The target is a STAS domain-containing protein from Heliobacteriaceae.

Target sequence: MRFEKEGDRLILLIDTDLTANRVKEIVDEAKRRVAQQGEYDKLVIDLTRVQYIDSTGISFIIGLYKSTCGNGKNFRLTGLNEDLLGLFRLMKLDKIFDMSAAG

Starting nanobody binder, numbered sequentially along its chain: QVQLVESGGGLVQAGGSLRLSCAASRRDDSIKVAAWFRQAPGKEREFVAKILIAFGSTTYGDSVKGRFTISRDNAEYLVYLQMDSLKPEDTAVYYCAAMRGYGRSDEVEGYQYWGQGTQVTVSS

Here is the predicted structure of the unmutated complex.
């Protein structure tokens, strides 16, 4: 997991699949960083390297969405592959998240 | 640990039909995707069909689309493959597989649970 700052955007780069074990390793740091007020106006989560996600991974993304919107900030997902894009549409998360496909 | 067991394979003439069944040894609510793969002699294991258990959404490999139907009944641990208009090219060992998450669902590497396979032979 890596954070990059580009102007008013905080970019969270997810470096591997979002499983329960991986989320346990990163969730506390990710929540702390996303909760920092005045540091950014838009959170962008880049999922380009994510091929597989379980229920804990989905809950992690939703948790970050709630935190960013609770602080009055914008939220976007990028880099979703075809499987994940389809899944998020089935879950109606495309109606909540600003999101885009890989490439 | 969930164990998967396929049944319903056999010998059938081209143009015929077969129905494969996959039984699970116990309920595992962490299983999110059930699928069928197949392996012809000398070839790699090939994706056939999948179903997303929570949504009922289905996807098929191009070579079987329109001829095969994956389905579930009220027993959440049992998955079927209805195979119609069978061709000699469908001859293979058919495997039931299950995945605990989403993504990689048309790839062997995405699946954690596998059955032993059932032979399907389609004569010309």

All structures and binding effects described here are computer predictions, not laboratory measurements.

Is a binder with tryptophan in place of Tyr102 and leucine in place of Arg104 predicted to bind more strongly than the starting design, our first template? In the binder's CDR3 loop, Tyr102 forms a backbone hydrogen bond with target Ile53 and rests against Ile58 and Leu87. Arg104 makes a salt bridge to target Asp17, lies against Gln51, and hydrogen-bonds to Gln51 and Asp83 through backbone atoms.

No, predicted binding is far weaker, with no reliable bound structure. Extra ring bulk or the lost salt bridge could be responsible.

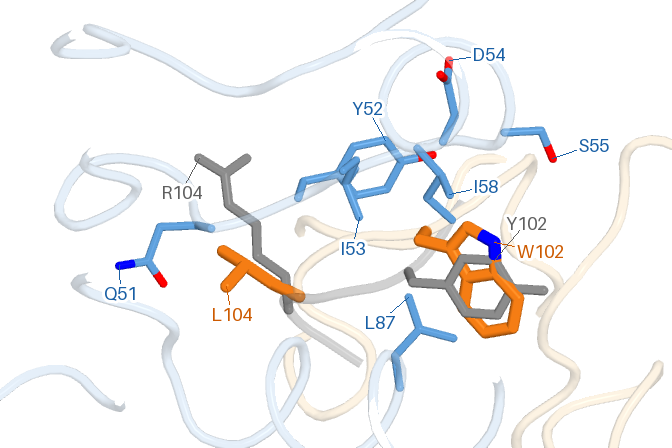
Tryptophan 102 and leucine 104 laid onto the template's pose near target Gln51, Ile53 and Leu87, with old side chains gray, new ones orange and target residues blue. These views use one predicted model apiece and draw its polar contacts as dashes; the text counts only contacts that most of the models share.

True or false: with leucine in place of Lys32 and tyrosine in place of Gly101, the binder is predicted to bind less well than the template. Lys32, in CDR1, only grazes target Ser55, while Gly101, in CDR3, hydrogen-bonds through its backbone to target Tyr52.

True, it is predicted to bind less well. Its placement is uncertain, and either substitution could be the cause.

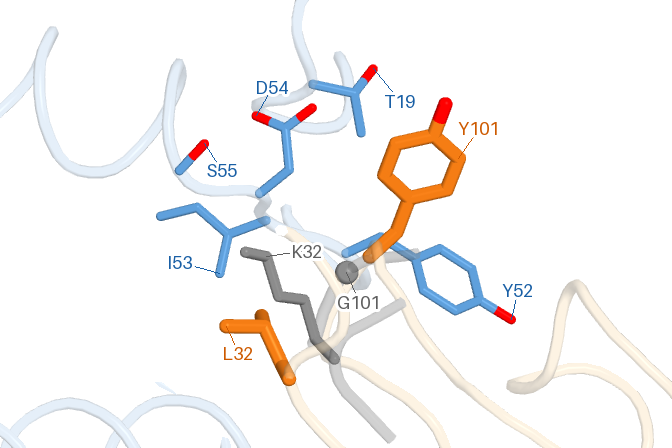
Tyrosine 101 and leucine 32 with target Thr19, Tyr52 and Ser55.

Does valine in place of Tyr102, with isoleucine in place of Gly103, enhance predicted binding? Tyr102 contacts target Ile53, Ile58 and Leu87, and its CDR3 neighbor Gly103 brushes target Gln51, Tyr52 and Asp83.

No, it sharply reduces predicted binding, and no dependable complex emerges. Both new residues branch close to the backbone, which may distort the loop, and valine may be too short to replace the ring.

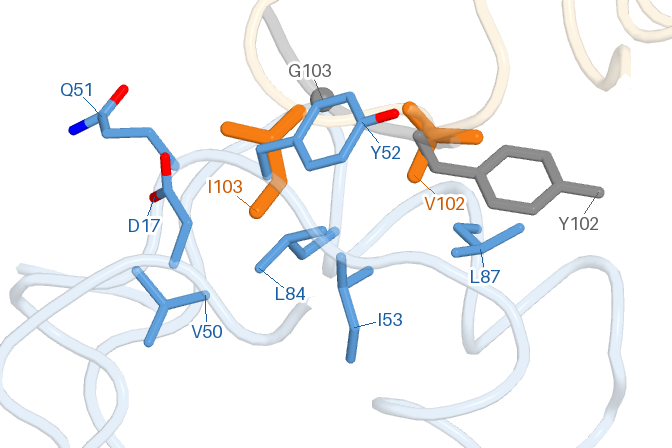
Valine 102 and isoleucine 103 laid onto the template's pose near target Gln51, Tyr52, Ile53 and Leu87.

Is the design with only leucine in place of Lys32 a stronger predicted binder than the template? This CDR1 lysine makes just a glancing contact with target Ser55.

No, it is predicted to be weaker, and its position on the target is unclear. So light a contact does not explain the loss, though a polar side chain may suit this spot better than a greasy one.

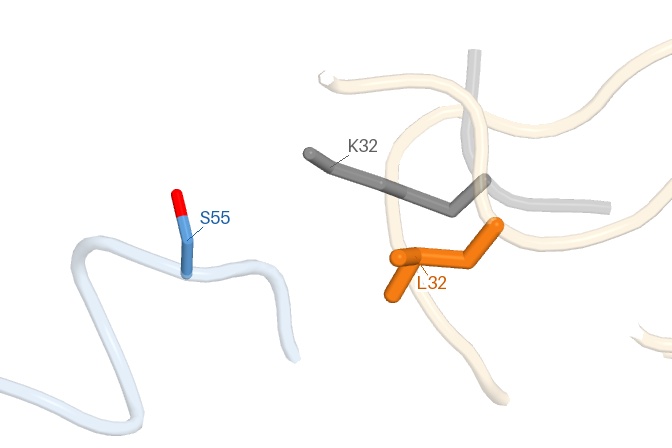
Leucine in place of Lys32, beside target Ser55.

True or false: with lysine in place of Gly101, the binder is no longer expected to bind as well as the template. The glycine has no side chain and reaches target Tyr52 through a backbone hydrogen bond.

True, expected binding falls, and the binder finds no convincing position. A charged group may be costly to bury here.

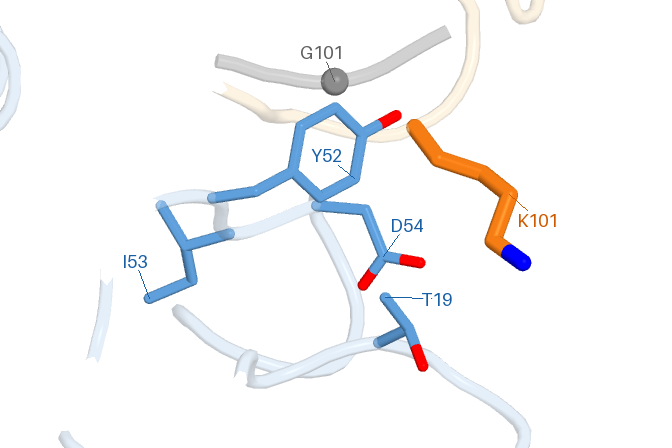
Lysine 101 laid onto the template's pose near target Thr19, Tyr52, Ile53 and Asp54.

Does methionine in place of Gly101 enhance predicted binding? Again, the glycine's contact is its backbone hydrogen bond to target Tyr52.

Yes, it greatly enhances predicted binding, and this design becomes the template. Met101 packs against Tyr52, and the rest of CDR3 adjusts. Binder Arg104 and Gly110 gain backbone hydrogen bonds to Tyr52, and Arg104 also leans on it, while Arg104 and Ser105 lose their hydrogen bonds to target Asp83. Methionine is flexible like lysine but uncharged, which probably lets it settle against the aromatic ring.

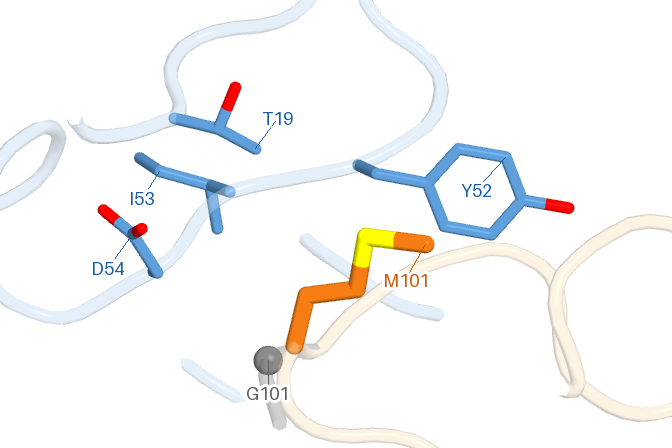
Methionine in place of Gly101, with target Thr19, Tyr52, Ile53 and Asp54.

Is the new template a stronger predicted binder with leucine in place of Lys32? The CDR1 lysine still only skims target Ser55.

No, it is predicted to be far weaker, without a trustworthy bound structure. Leucine is unfavorable on both templates, so Lys32 seems to matter in a way its contacts do not reveal.

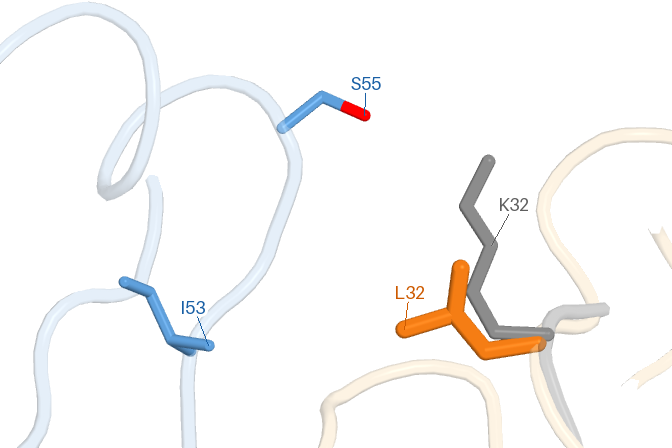
Leucine 32 laid onto the template's pose near target Ile53 and Ser55.

True or false: with lysine in place of Ser105, predicted binding falls below the template's. This CDR3 serine now sits at the edge of contact with target Asp83.

True, predicted binding falls steeply, and the binder cannot be placed reliably. An opposite charge near Asp83 looks attractive, but the loop may have no room for a longer side chain.

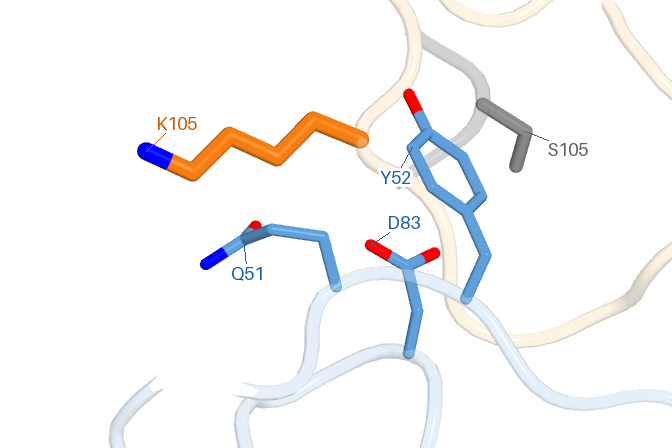
Lysine 105 laid onto the template's pose near target Gln51, Tyr52 and Asp83.

Does leucine in place of Met101, with isoleucine in place of Tyr102, enhance computed binding? Met101 lies against target Tyr52, while Tyr102 pairs its backbone with target Ile53 and touches Leu87.

No, computed binding is greatly reduced, leaving no well-defined complex. Both replacements are hydrophobic, so shape may matter, whether that means methionine's unbranched chain, tyrosine's flat ring or both.

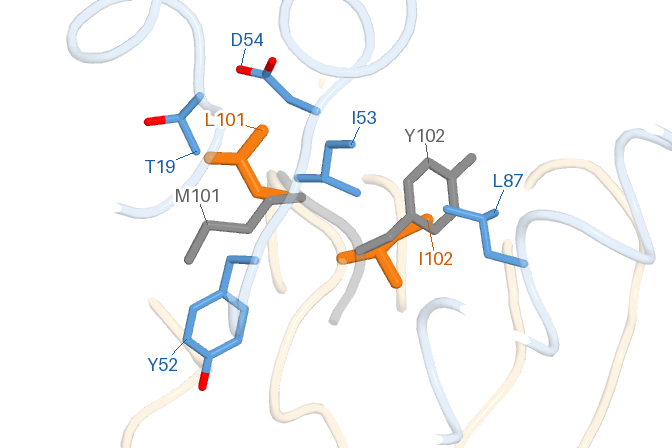
Leucine 101 and isoleucine 102 laid onto the template's pose near target Tyr52, Ile53 and Leu87.

Is a design with valine in place of Ser57 and alanine in place of Arg104 predicted to bind more strongly than the template? Ser57, in CDR2, lightly touches target Leu90. Arg104 has backbone hydrogen bonds with target Gln51 and Tyr52 and also rests on Tyr52.

No, predicted binding is weaker. Yet Val57 packs against Leu90, and Ala104 keeps those arginine contacts while adding a backbone hydrogen bond to target Asp83. The contacts do not account for the decline, although losing a positive charge near acidic target residues might contribute.

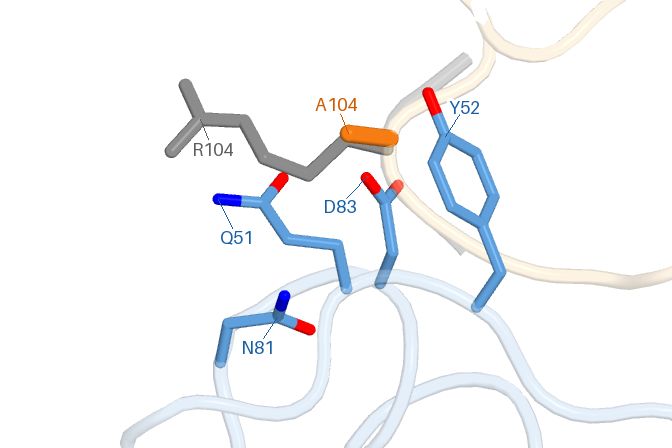
Alanine in place of Arg104, with target Gln51, Tyr52, Asn81 and Asp83.

True or false: with phenylalanine in place of Tyr102 and leucine in place of Gly110, the binder is expected to bind less well than the template. Tyr102 meets target Ile53 and Leu87, and Gly110, later in CDR3, has a backbone hydrogen bond to target Tyr52.

True, it is expected to bind much less well, and its placement is unresolved. Phenylalanine removes only a hydroxyl, whereas leucine may crowd the backbone's approach to Tyr52, but the effects cannot be separated.

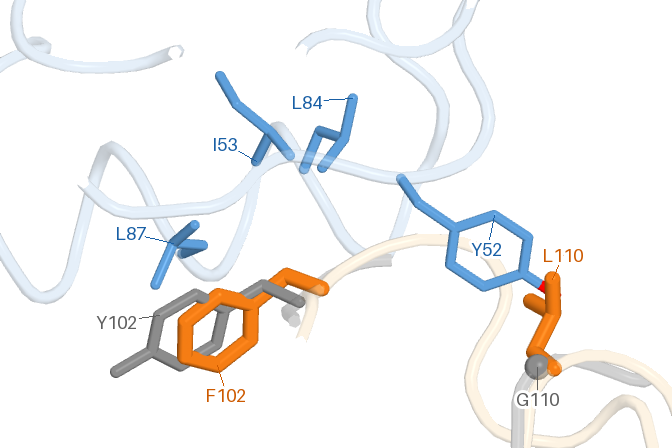
Phenylalanine 102 and leucine 110 laid onto the template's pose near target Tyr52, Ile53 and Leu87.

Does isoleucine in place of Val33, with asparagine in place of Gly56, enhance predicted binding? Neither Val33 in CDR1 nor Gly56 in CDR2 touches the target consistently.

Yes, predicted binding improves, and both substitutions enter the template. The new residues have no lasting target contacts either, so any benefit is probably indirect, perhaps through steadier binding loops.

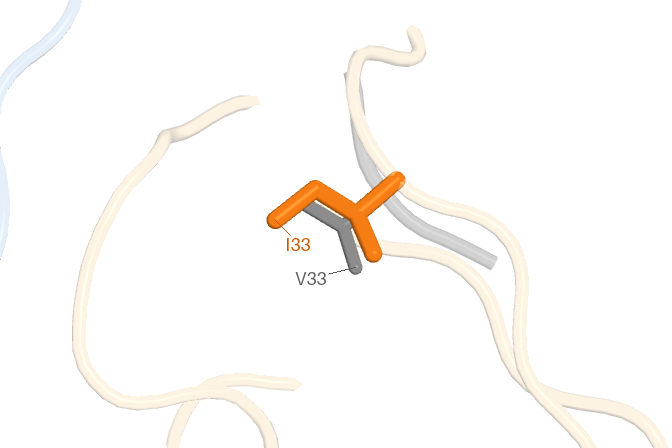
Isoleucine in place of Val33, with no target residue near enough to be drawn.

Is the binder predicted to be stronger with serine in place of Asp106 and glycine in place of Glu109? Both are acidic CDR3 residues. Asp106 sits near the similarly charged target Asp83, and Glu109 grazes target Tyr52.

Yes, it is predicted to be stronger, and this design is the new template. Ser106 makes no persistent target contact, and Gly109 still just brushes Tyr52. Relief of repulsion from Asp83 is a plausible reason, though neither substitution is tested alone.

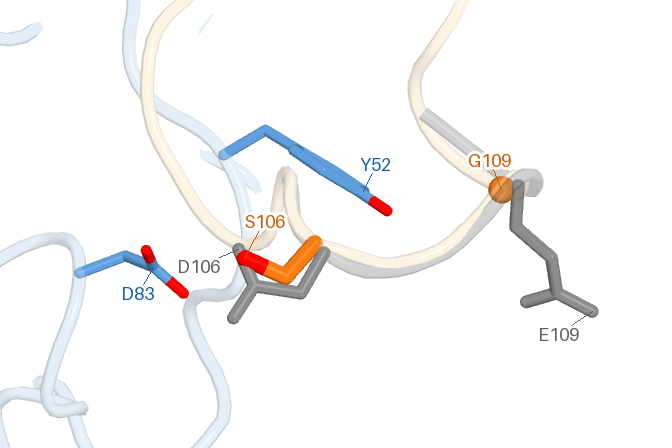
Serine 106 and glycine 109 with target Tyr52 and Asp83.

True or false: with arginine in place of Ser105 and aspartate in place of Glu107, modelled binding is weaker than the template's. In CDR3, Ser105 makes marginal contact with target Asp83, as Glu107 does with target Gln51 and Tyr52.

True, modelled binding is far weaker, with no credible bound arrangement. Arginine may be too large at 105, as lysine may have been, but the shorter acid at 107 could also contribute.

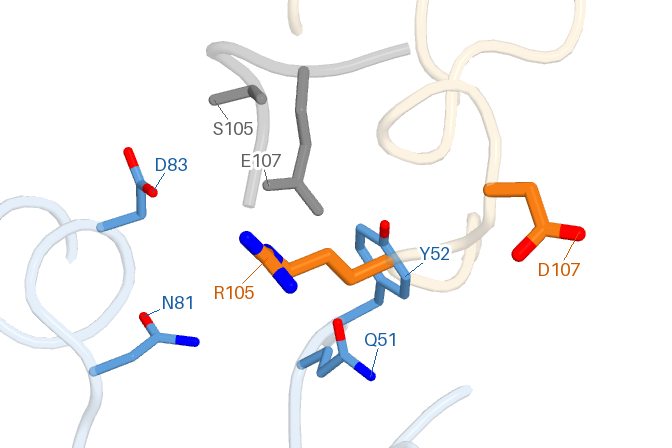
Arginine 105 and aspartate 107 laid onto the template's pose near target Gln51, Tyr52 and Asp83.

Does arginine in place of both Phe55 and Tyr102 enhance predicted binding? Phe55, in CDR2, nestles against target Leu87, Leu90 and Met91. Tyr102 packs against target Ile58 and Leu87 and bonds to the Ile53 backbone.

No, it greatly reduces predicted binding, and the complex is uncertain. These target helices present a hydrophobic surface, which probably suits aromatic rings much better than charges.

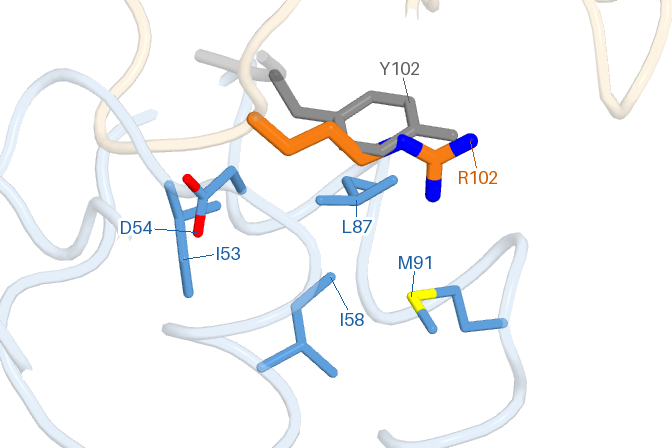
Arginine 102 laid onto the template's pose near target Ile53, Ile58, Leu87 and Met91.

Is the design with asparagine in place of Ser105 a stronger predicted binder than the template? The serine remains in only faint contact with target Asp83.

No, it is predicted to be far weaker, and the binder has no settled position. Asparagine is neutral, so charge alone cannot explain the losses at 105. Every replacement tried is larger than serine, suggesting tight space or a role in shaping the loop.

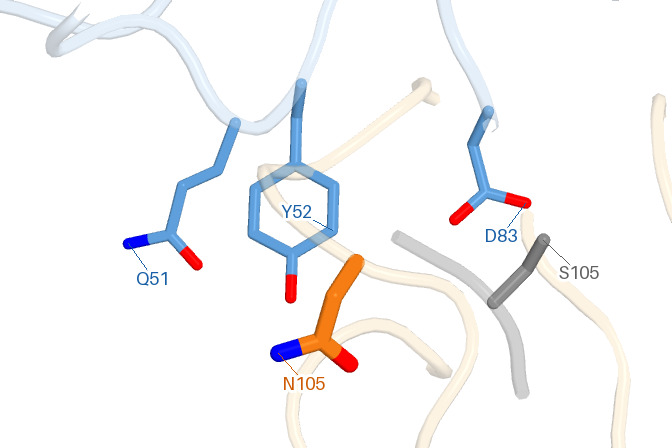
Asparagine 105 laid onto the template's pose near target Gln51, Tyr52 and Asp83.

The best design overall carries Ile33, Asn56, Met101, Ser106 and Gly109. It has a confidently modelled interface and is predicted to bind far better than the starting design.

Final sequence: QVQLVESGGGLVQAGGSLRLSCAASRRDDSIKIAAWFRQAPGKEREFVAKILIAFNSTTYGDSVKGRFTISRDNAEYLVYLQMDSLKPEDTAVYYCAAMRMYGRSSEVGGYQYWGQGTQVTVSS

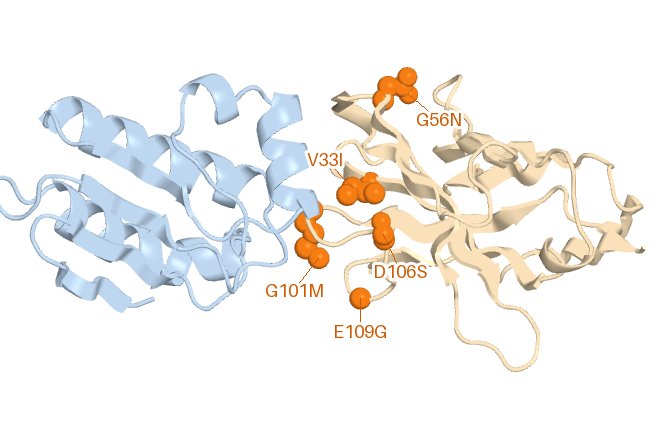
The final complex, with the target pale blue, the binder pale orange and side chains that differ from the start as orange spheres.

For this target, the predictions favor a CDR3 that follows the loop from target Gln51 to Ile53. Binder Tyr102, Arg104 and Gly110 supply backbone hydrogen bonds there, while Met99, Met101 and Arg104 pack around target Tyr52. The clearest gain comes from a flexible, uncharged methionine at 101.

On the target's hydrophobic helices, the predictions favor keeping the binder's aromatic rings, with Tyr102 against Ile58 and Leu87, and Phe55 against Leu87, Leu90 and Met91. Binder Ser57 also rests on Leu90. Every design that replaces Tyr102 fares far worse, though each carries a second substitution.

Near target Asp83, the favored arrangement keeps the salt bridge from binder Lys50, a small serine at 105 and no acid at 106 or 109. The predictions argue against lysine at 101, larger residues at 105 and leucine at 32, and they suggest caution about adding bulk at Gly103 or Gly110.